Mutational Analysis of a Minibinder for a Paenibacillus Protein

The target is a lipoyl-binding domain-containing protein from Paenibacillus.

Target sequence: MKMELMEIKTLIAEGYERTAKVFIPGKNKSLWCHFIQHDEYIEAGKESAKLKKGDRIGGKFSIQLVTIFTLLDNAETPGFTQPINESPHIVAAGEVKEIIDEYSCLCDFGWLGEAVPVEFEDSVTIKPGTKIKVRGSLELELD

Starting binder sequence: MTKRERQDAVAEELLEELREFLREHPNASLEAQRGVAHALLDTWEGIFGKGLRAQEVMKQLFRVLAAFNRQ

Folding the sequences together gives this model.
């Protein structure tokens, strides 16, 4: 999984949860993602003391909490949408490149990433080369 | 029992251990709480390894901590 370097454009924080809009300079694109900030608990209505708009961070993306997916024909172009503002929810279309186990695979989703891990909530039977659309949460594992 | 079912069953046991710790130590510092959560995660990872499911277990543990501290 490739490390991404990014800048925080918006940070929504509560408890240990963080939902962030991040800008990826190398791709000139922005995304909404979710992560846990394990070293900072934030009370409702307070702001993070450790992360703020403008901070540069590094991490690895994955798509998790996938309960539903659709097999696609060859006409579908790789890509994604995030139809819900201020949410890590993502709908991504792409190709299965490698099977990790019966619950996870690496997928090529175009500029989002060529080898993005995808974790399903139930076991799946899919093969490399399968065209797939998944709905899940864009998760960030901080470096 | 499937691997996922075993993974989830052990995770639930560890989450209950965390809840019990919090009940027995209601004045535990945030640092102590995080220390216990990390130790439980290390236990789960020792059995099943690191990866995406381990990240999910970590999130569940920290959500238990957050719920406790909102009270």
């Amino acid at each position: 999984m490739k490390m991404e370097l990014m800048e925080i454009k918006t940070l929504i924080a509560e408890g240990y949860e963080r939902t962030a809009k991040v800008f990826i300079p190398g791709k000139n694109k922005s995304l909404w993602c979710h992560f846990i900030q394990h070293d900072e608990y934030i009370e409702a209505g307070k702001e993070s003391a450790k992360l703020k708009k403008g901070d540069r961070i590094g991490g690895k993306f994955s798509i998790q909490l996938v309960t539903i997916f659709t097999l696609l024909d060859n006409a579908e172009t790789p890509g994604f949408t995030q139809p819900i503002n201020e949410s890590p929810h993502i709908v991504a279309a792409g190709e299965v490149k490698e099977i990790i186990d019966e619950y996870s695979c690496l997928c090529d989703f175009g500029w989002l990433g060529e080898a993005v891990p995808v974790e399903f909530e139930d076991s799946v039977t899919i093969k490399p080369g399968t065209k797939i659309k998944v709905r899940g949460s864009l998760e960030l594992e901080l470096d | 029992m499937t691997k996922r079912e075993r993974q989830d069953a052990v995770a639930e046991e560890l989450l209950e251990e965390l809840r019990e710790f919090l009940r027995e130590h209601p004045n535990a510092s945030l640092e102590a709480q995080r220390g216990v959560a990390h130790a439980l995660l290390d236990t789960w990872e020792g059995i099943f390894g690191k990866g995406l499911r381990a990240q999910e277990v970590m999130k569940q543990l920290f959500r238990v901590l957050a719920a406790f501290n909102r009270q």

All structures and binding outcomes described here are computed predictions, and none comes from an assay.

The first mutant combines R4Q in helix 1 with R63K in helix 3. In the parent sequence, the best design so far, Arg4 packs against target Tyr103 and forms a salt bridge with Glu119, while Arg63 lies against target Glu17 and pairs with its charge. The mutant is predicted to bind far more loosely. No reliable bound structure emerges, so we can only infer that removing one charge and shortening the other side chain weakens these pairings.

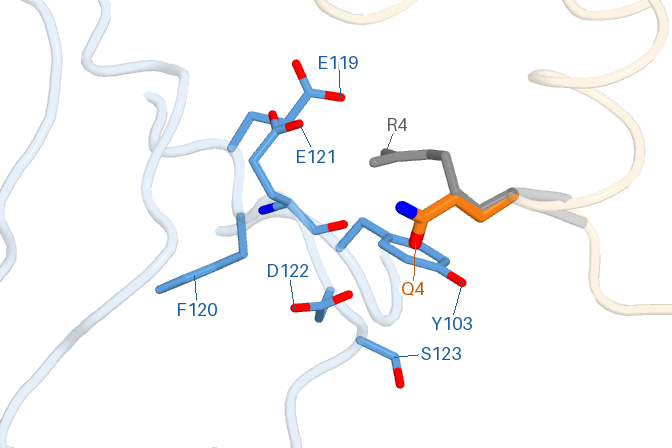
R4Q near target Tyr103 and Glu119, overlaid on the parent's pose, with the old side chain gray, the new one orange and target residues blue. The close-ups each come from a single predicted structure, whose polar contacts are dashed; only those that persist from model to model count as bonds in the text.

H38S and N69W alter binder His38, which rests on the target's own His38 from helix 2, and Asn69, which rests on target Tyr41 from helix 3. The model suggests that the pair greatly hinders recognition. Trp69 still meets Tyr41, and binder Lys3 gains a salt bridge to target Asp101, but Ser38 makes no lasting contact. Serine may be too short, or tryptophan too bulky.

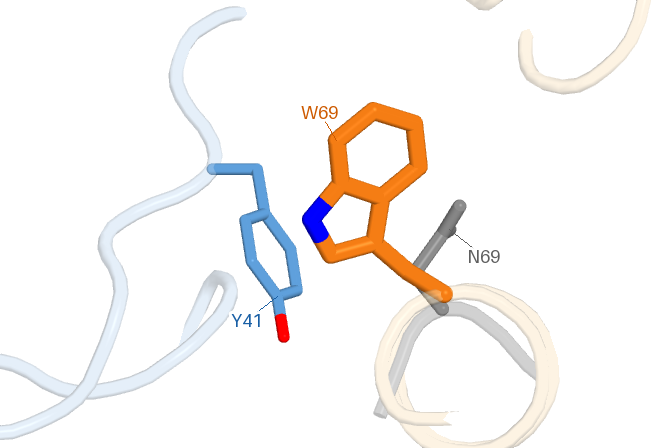
N69W beside target Tyr41.

Q55K and F62N both lie in helix 3. Gln55 hydrogen-bonds to target Gln64 and Glu141, and Phe62 packs against target Tyr16, Ile36 and His38. This mutant is expected to bind much worse, and it cannot be placed with confidence. A small polar asparagine probably cannot cover the surface that the phenyl ring does, although Lys55 may share the blame.

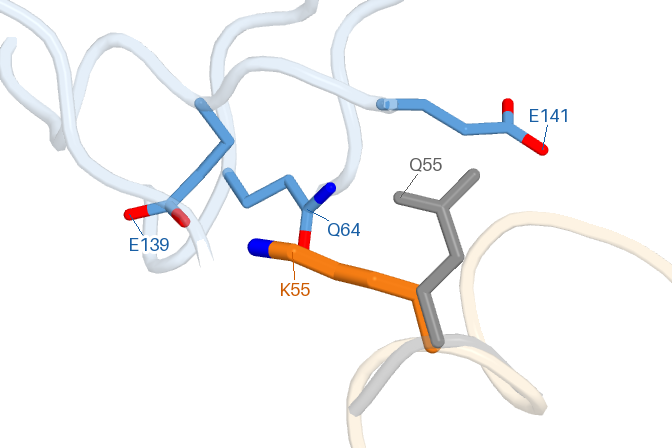
Q55K overlaid on the parent's pose, near target Gln64, Glu139 and Glu141.

Further along helix 3, L65M and A66Y replace a leucine lying against target Tyr16 and an alanine that only grazes Tyr16 and Tyr41. They appear to leave predicted affinity far lower. The binding mode is uncertain, but there may be too little room for a new ring beside the target's two tyrosines.

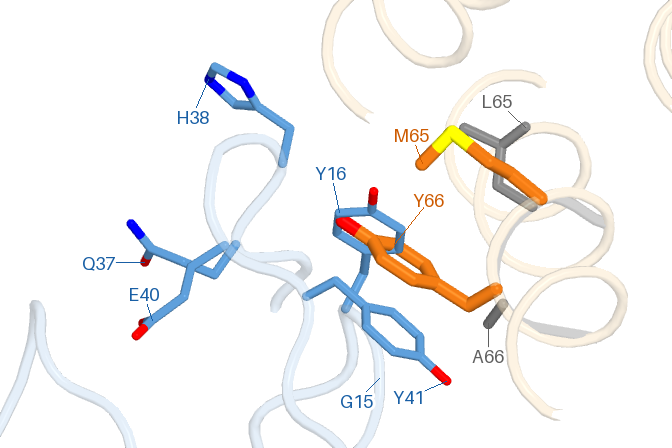
A66Y and L65M overlaid on the parent's pose, near target Tyr16 and Tyr41.

L52N and R63N change helix 3 where Leu52 packs against target Pro117 and Glu119 and where Arg63 pairs with target Glu17. When they are introduced, predicted binding declines sharply. No dependable complex is found, plausibly because asparagine supplies neither leucine's nonpolar surface nor arginine's charge.

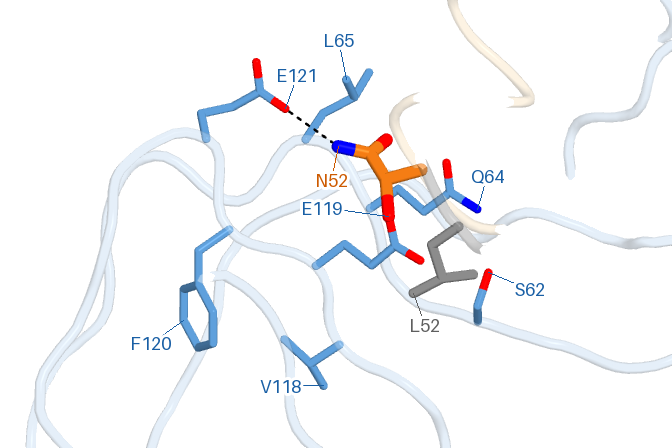
L52N near target Gln64, Val118 and Glu119.

L52P with R63K alters the same two residues, the partners of target Pro117, Glu119 and Glu17. The computed binding is much looser than that of the parent sequence, and the binder's position is unresolved. Proline lacks a backbone amide hydrogen and may distort helix 3, though its effect cannot be separated from that of the lysine.

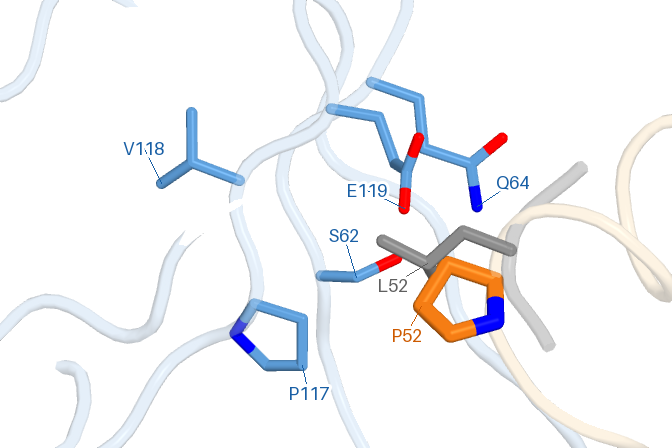
L52P near target Pro117 and Glu119.

L65Y and N69W replace the helix 3 residues that touch target Tyr16 and Tyr41, respectively. According to the model, they strongly impair recognition. No credible arrangement of the chains results, and two large rings one turn apart may crowd this edge of the site.

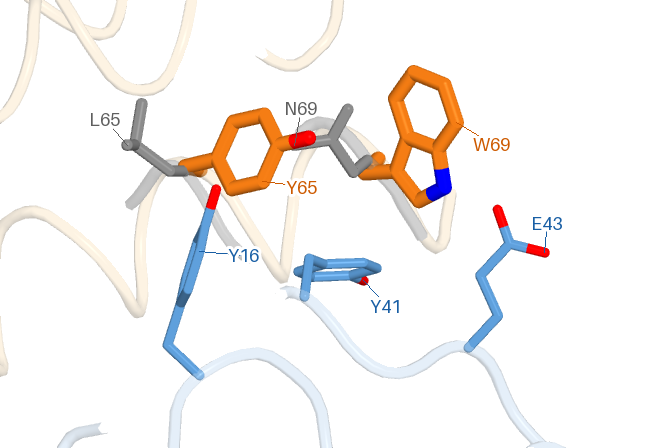
L65Y and N69W near target Tyr16 and Tyr41.

R53Y and M58L, also in helix 3, replace an arginine paired with target Glu121 and a methionine packed against target Ile36. The prediction is that this mutant binds far worse. Tyr53 only brushes target Glu119, and Leu58 has no stable partner. The likely costs are a lost salt bridge and the shorter reach of branched leucine.

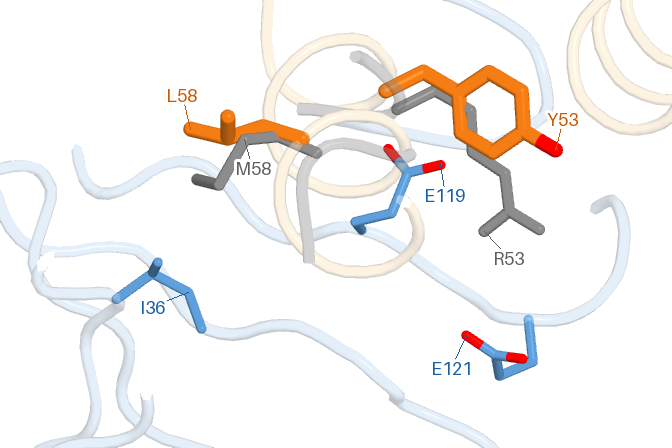
R53Y and M58L with target Ile36, Glu119 and Glu121.

The next mutant carries R34Q and E56R. In helix 2, Arg34 hydrogen-bonds to target Tyr16 and packs against it and Asp39; in helix 3, Glu56 scarcely reaches target Gln64 and Leu65. The pair appears to raise predicted affinity. Gln34 preserves the arginine's contacts, and Arg56 forms a salt bridge with target Glu121. Exchanging a negative charge for a positive one beside an acidic patch is a plausible explanation, although neither mutation is tested alone.

Both are carried forward into a new parent sequence. In it, binder Arg53 pairs with target Glu119, Arg4 retains only its packing on target Tyr103, and Leu30 rests on target Tyr41.

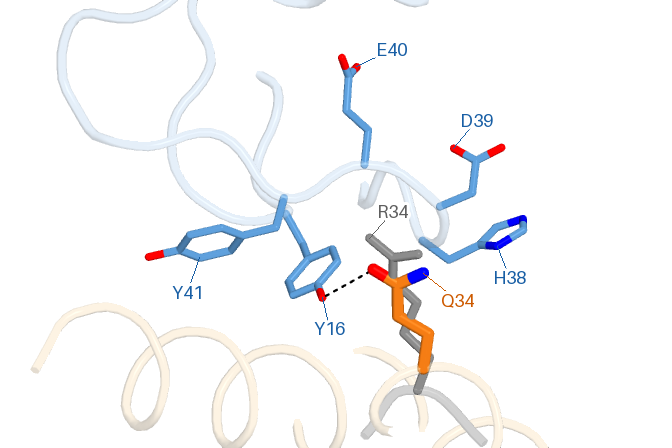
R34Q near target Tyr16 and Asp39.

K59N and F62M change the middle of helix 3. Lys59 packs against target Ile36, hydrogen-bonds to Gln64 and forms a salt bridge with Glu139, while Phe62 covers target Tyr16, Ile36 and His38. With these mutations, predicted binding falls steeply. Met62 keeps the same neighbors, but Asn59 retains only Ile36. Binder Met58 shifts from Ile36 to target His38, Leu52 leaves target Pro117, and Gln55 loses its bond to target Glu141. The lysine's polar contacts or the ring's rigid shape may therefore help seat the whole helix.

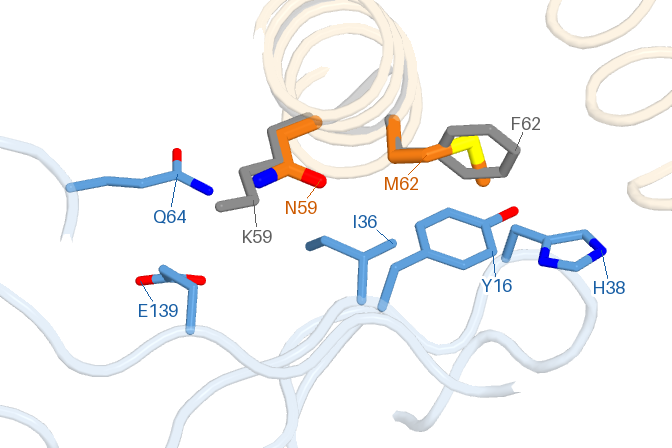
F62M and K59N with target Tyr16, Ile36, His38, Gln64 and Glu139.

L52A and R63K shorten the binder side chains that meet target Pro117 and Glu119 at one site and target Glu17 at the other. This binder is modelled as far looser than the parent sequence. Ala52 no longer reaches Pro117, Lys63 hardly meets Glu17, and binder Gln55 loses its bond to target Glu141. Lysine's charge alone apparently cannot replace the longer reach and broad guanidinium group of arginine.

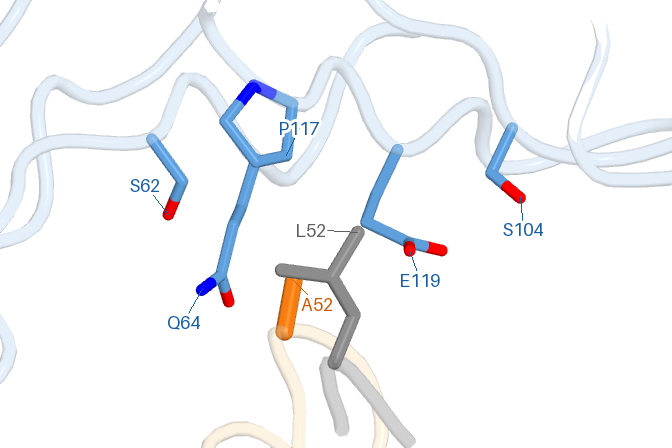
L52A near target Pro117 and Glu119.

Q34M and K59V replace the glutamine bonded to target Tyr16 and the lysine that engages target Ile36, Gln64 and Glu139. The model indicates that they severely hinder recognition. Met34 turns to target His38, and Val59 keeps only Ile36. Elsewhere, binder Lys3, Arg4 and Arg53 gain polar contacts, while Leu30 and Arg56 lose their partners. These gains seem not to compensate for nonpolar groups at two hydrogen-bonding positions.

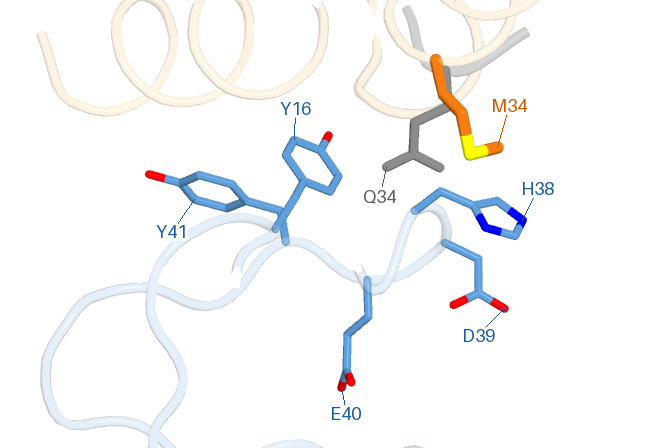
Q34M near target Tyr16, His38 and Asp39.

R4K in helix 1 and L30I in helix 2 are conservative changes to residues resting on target Tyr103 and Tyr41, respectively. The mutant is predicted to bind worse. Both new side chains keep those partners, so the contacts do not explain the decline.

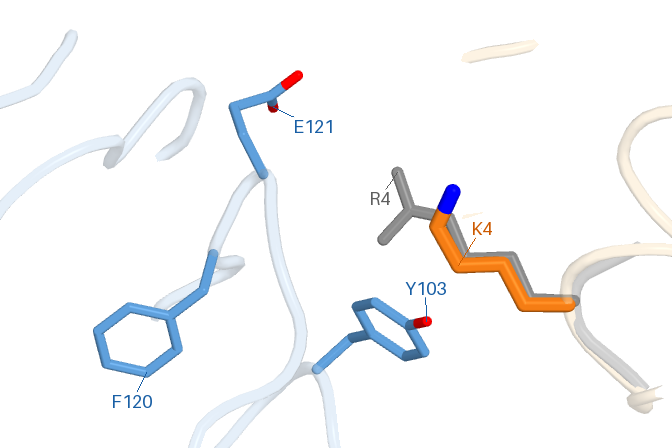
R4K beside target Tyr103.

R4M and Q55F replace the arginine against target Tyr103 and the glutamine bonded to target Gln64 and Glu141. They appear to leave computed affinity much lower. Met4 stays on Tyr103, which binder Arg53 now also touches, and Phe55 spreads over target Gln64, Glu139, Leu140 and Glu141. Covering these mostly polar residues without hydrogen-bonding to them is probably costly, as may be the loss of Arg4's charge.

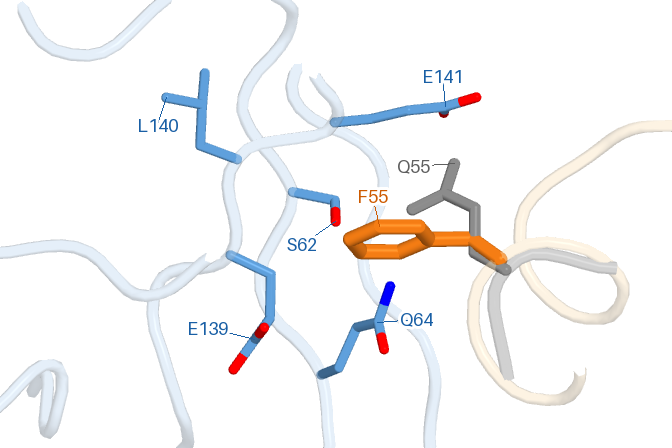
Q55F near target Gln64, Glu139, Leu140 and Glu141.

Q34A and N69H alter the glutamine that meets target Tyr16 and Asp39 and the asparagine on target Tyr41. When they enter the parent sequence, predicted binding declines. His69 touches both tyrosines, but Ala34 only skims target His38, and binder Leu30 leaves Tyr41. The missing hydrogen bond to Tyr16 may outweigh the added packing.

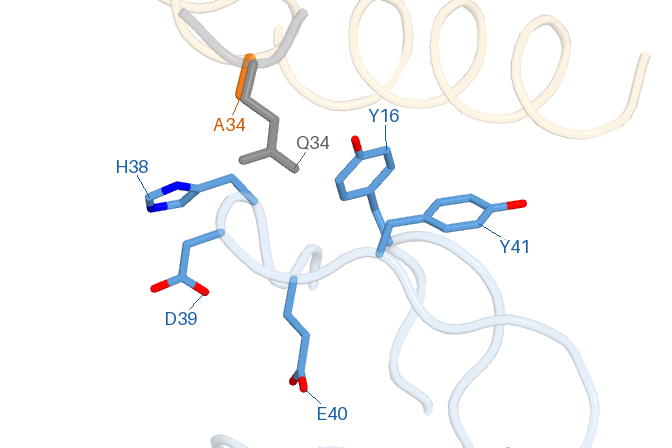
Q34A near target Tyr16, His38 and Asp39.

R53F and A66D replace the arginine paired with target Glu119 and the alanine lightly touching target Tyr16 and Tyr41. Much looser binding is expected. Phe53 makes only glancing contact with Glu119. Asp66 hydrogen-bonds to the backbone of Tyr16 but lies close to target Glu17, so charge repulsion probably compounds the lost salt bridge.

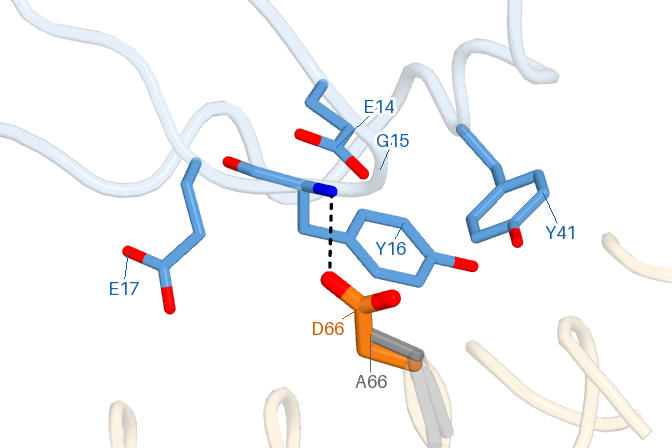
A66D near target Tyr16 and Glu17.

E17A and Q55R change the binder's own Glu17, a helix 1 residue with no persistent target contact, and Gln55, the partner of target Gln64 and Glu141. The model suggests that recognition is about the same. Ala17 is likewise uninvolved, and Arg55 forms a salt bridge with Glu141 that seems to offset the glutamine's lost hydrogen bonds. The parent sequence is retained.

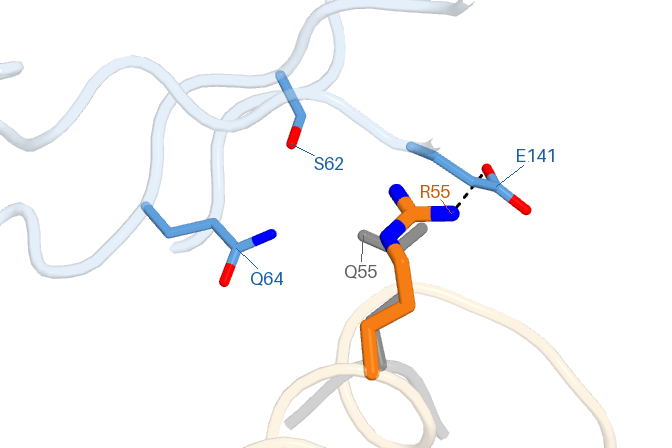
Q55R near target Gln64 and Glu141.

Q34A with Q55S shortens the two glutamines that bond to target Tyr16 and to target Gln64 and Glu141. This mutant is predicted to bind far worse. Neither small side chain holds a contact, which suggests that these positions need length as well as polarity.

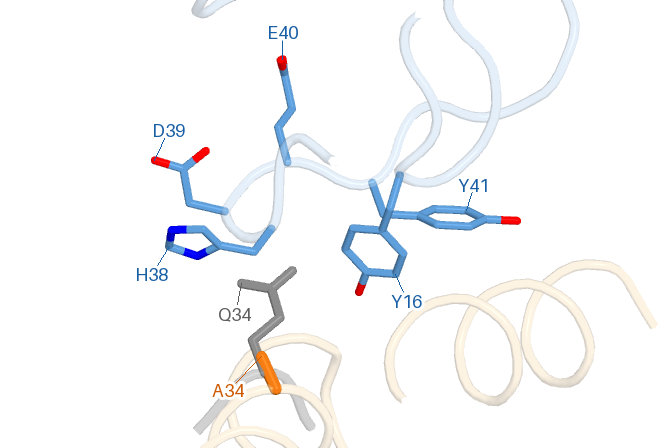
Q34A with target Tyr16, His38 and Asp39.

H38D and M58K replace binder His38, which in the current parent both packs against and hydrogen-bonds to target His38, and Met58, which rests on target Ile36. Together they appear to raise predicted affinity. Asp38 keeps the hydrogen bond and Lys58 still lies against Ile36, while binder Gln55 loses its bond to target Glu141. The contacts alone do not explain the gain, although a carboxylate may suit histidine well and lysine adds positive charge near an acidic surface. Both mutations are kept.

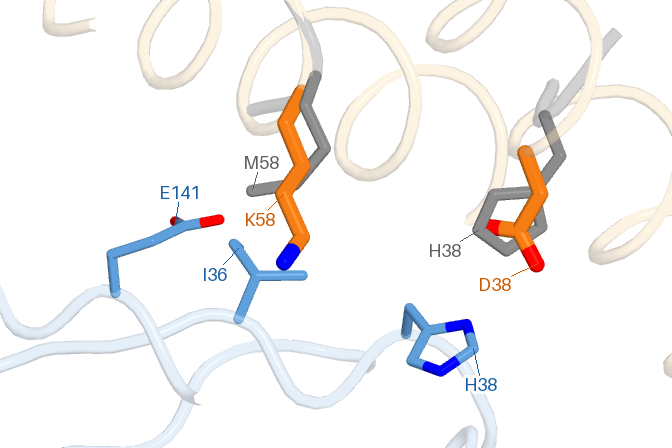
M58K and H38D with target Ile36, His38 and Glu141.

The best design overall thus carries R34Q, H38D, E56R and M58K. Its interface is modelled with confidence, and it is predicted to bind far better than the starting binder.

Final binder sequence: MTKRERQDAVAEELLEELREFLREHPNASLEAQQGVADALLDTWEGIFGKGLRAQRVKKQLFRVLAAFNRQ

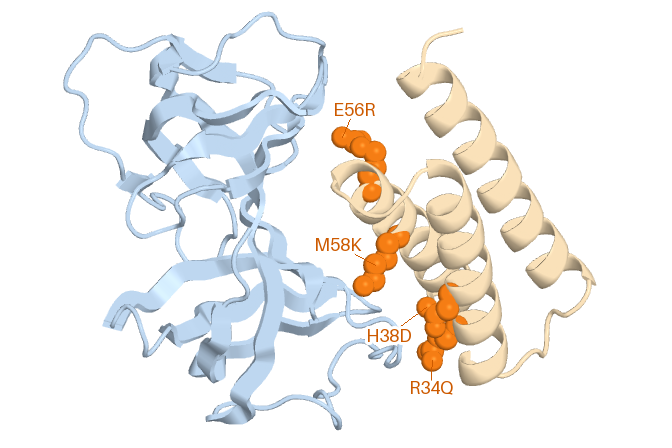
The final complex, with the target pale blue, the binder pale orange and the side chains that differ from the start as orange spheres.

Because every mutant changes two residues, preferences at single positions remain inferences. The predictions favor a binder whose helix 3 meets the target's glutamates with long, positive side chains: Arg53 for Glu119, Arg56 for Glu121, Lys59 for Glu139 and Arg63 for Glu17. Between them, they favor Leu52 against target Pro117, an unbranched chain such as Lys58 against target Ile36, and aromatic Phe62 over target Tyr16, Ile36 and His38. Position 55 suits glutamine or arginine near target Glu141.

Around this core, the predictions favor hydrogen bonds from binder Gln34 to target Tyr16 and from Asp38 to target His38, with Arg4, Leu30, Leu65 and Asn69 left against the target's tyrosines. They disfavor shortening the polar anchors, replacing Arg63 even with lysine, proline at 52, aromatic rings at 53 or 55, added bulk at 65, 66 or 69, and a negative charge beside target Glu17.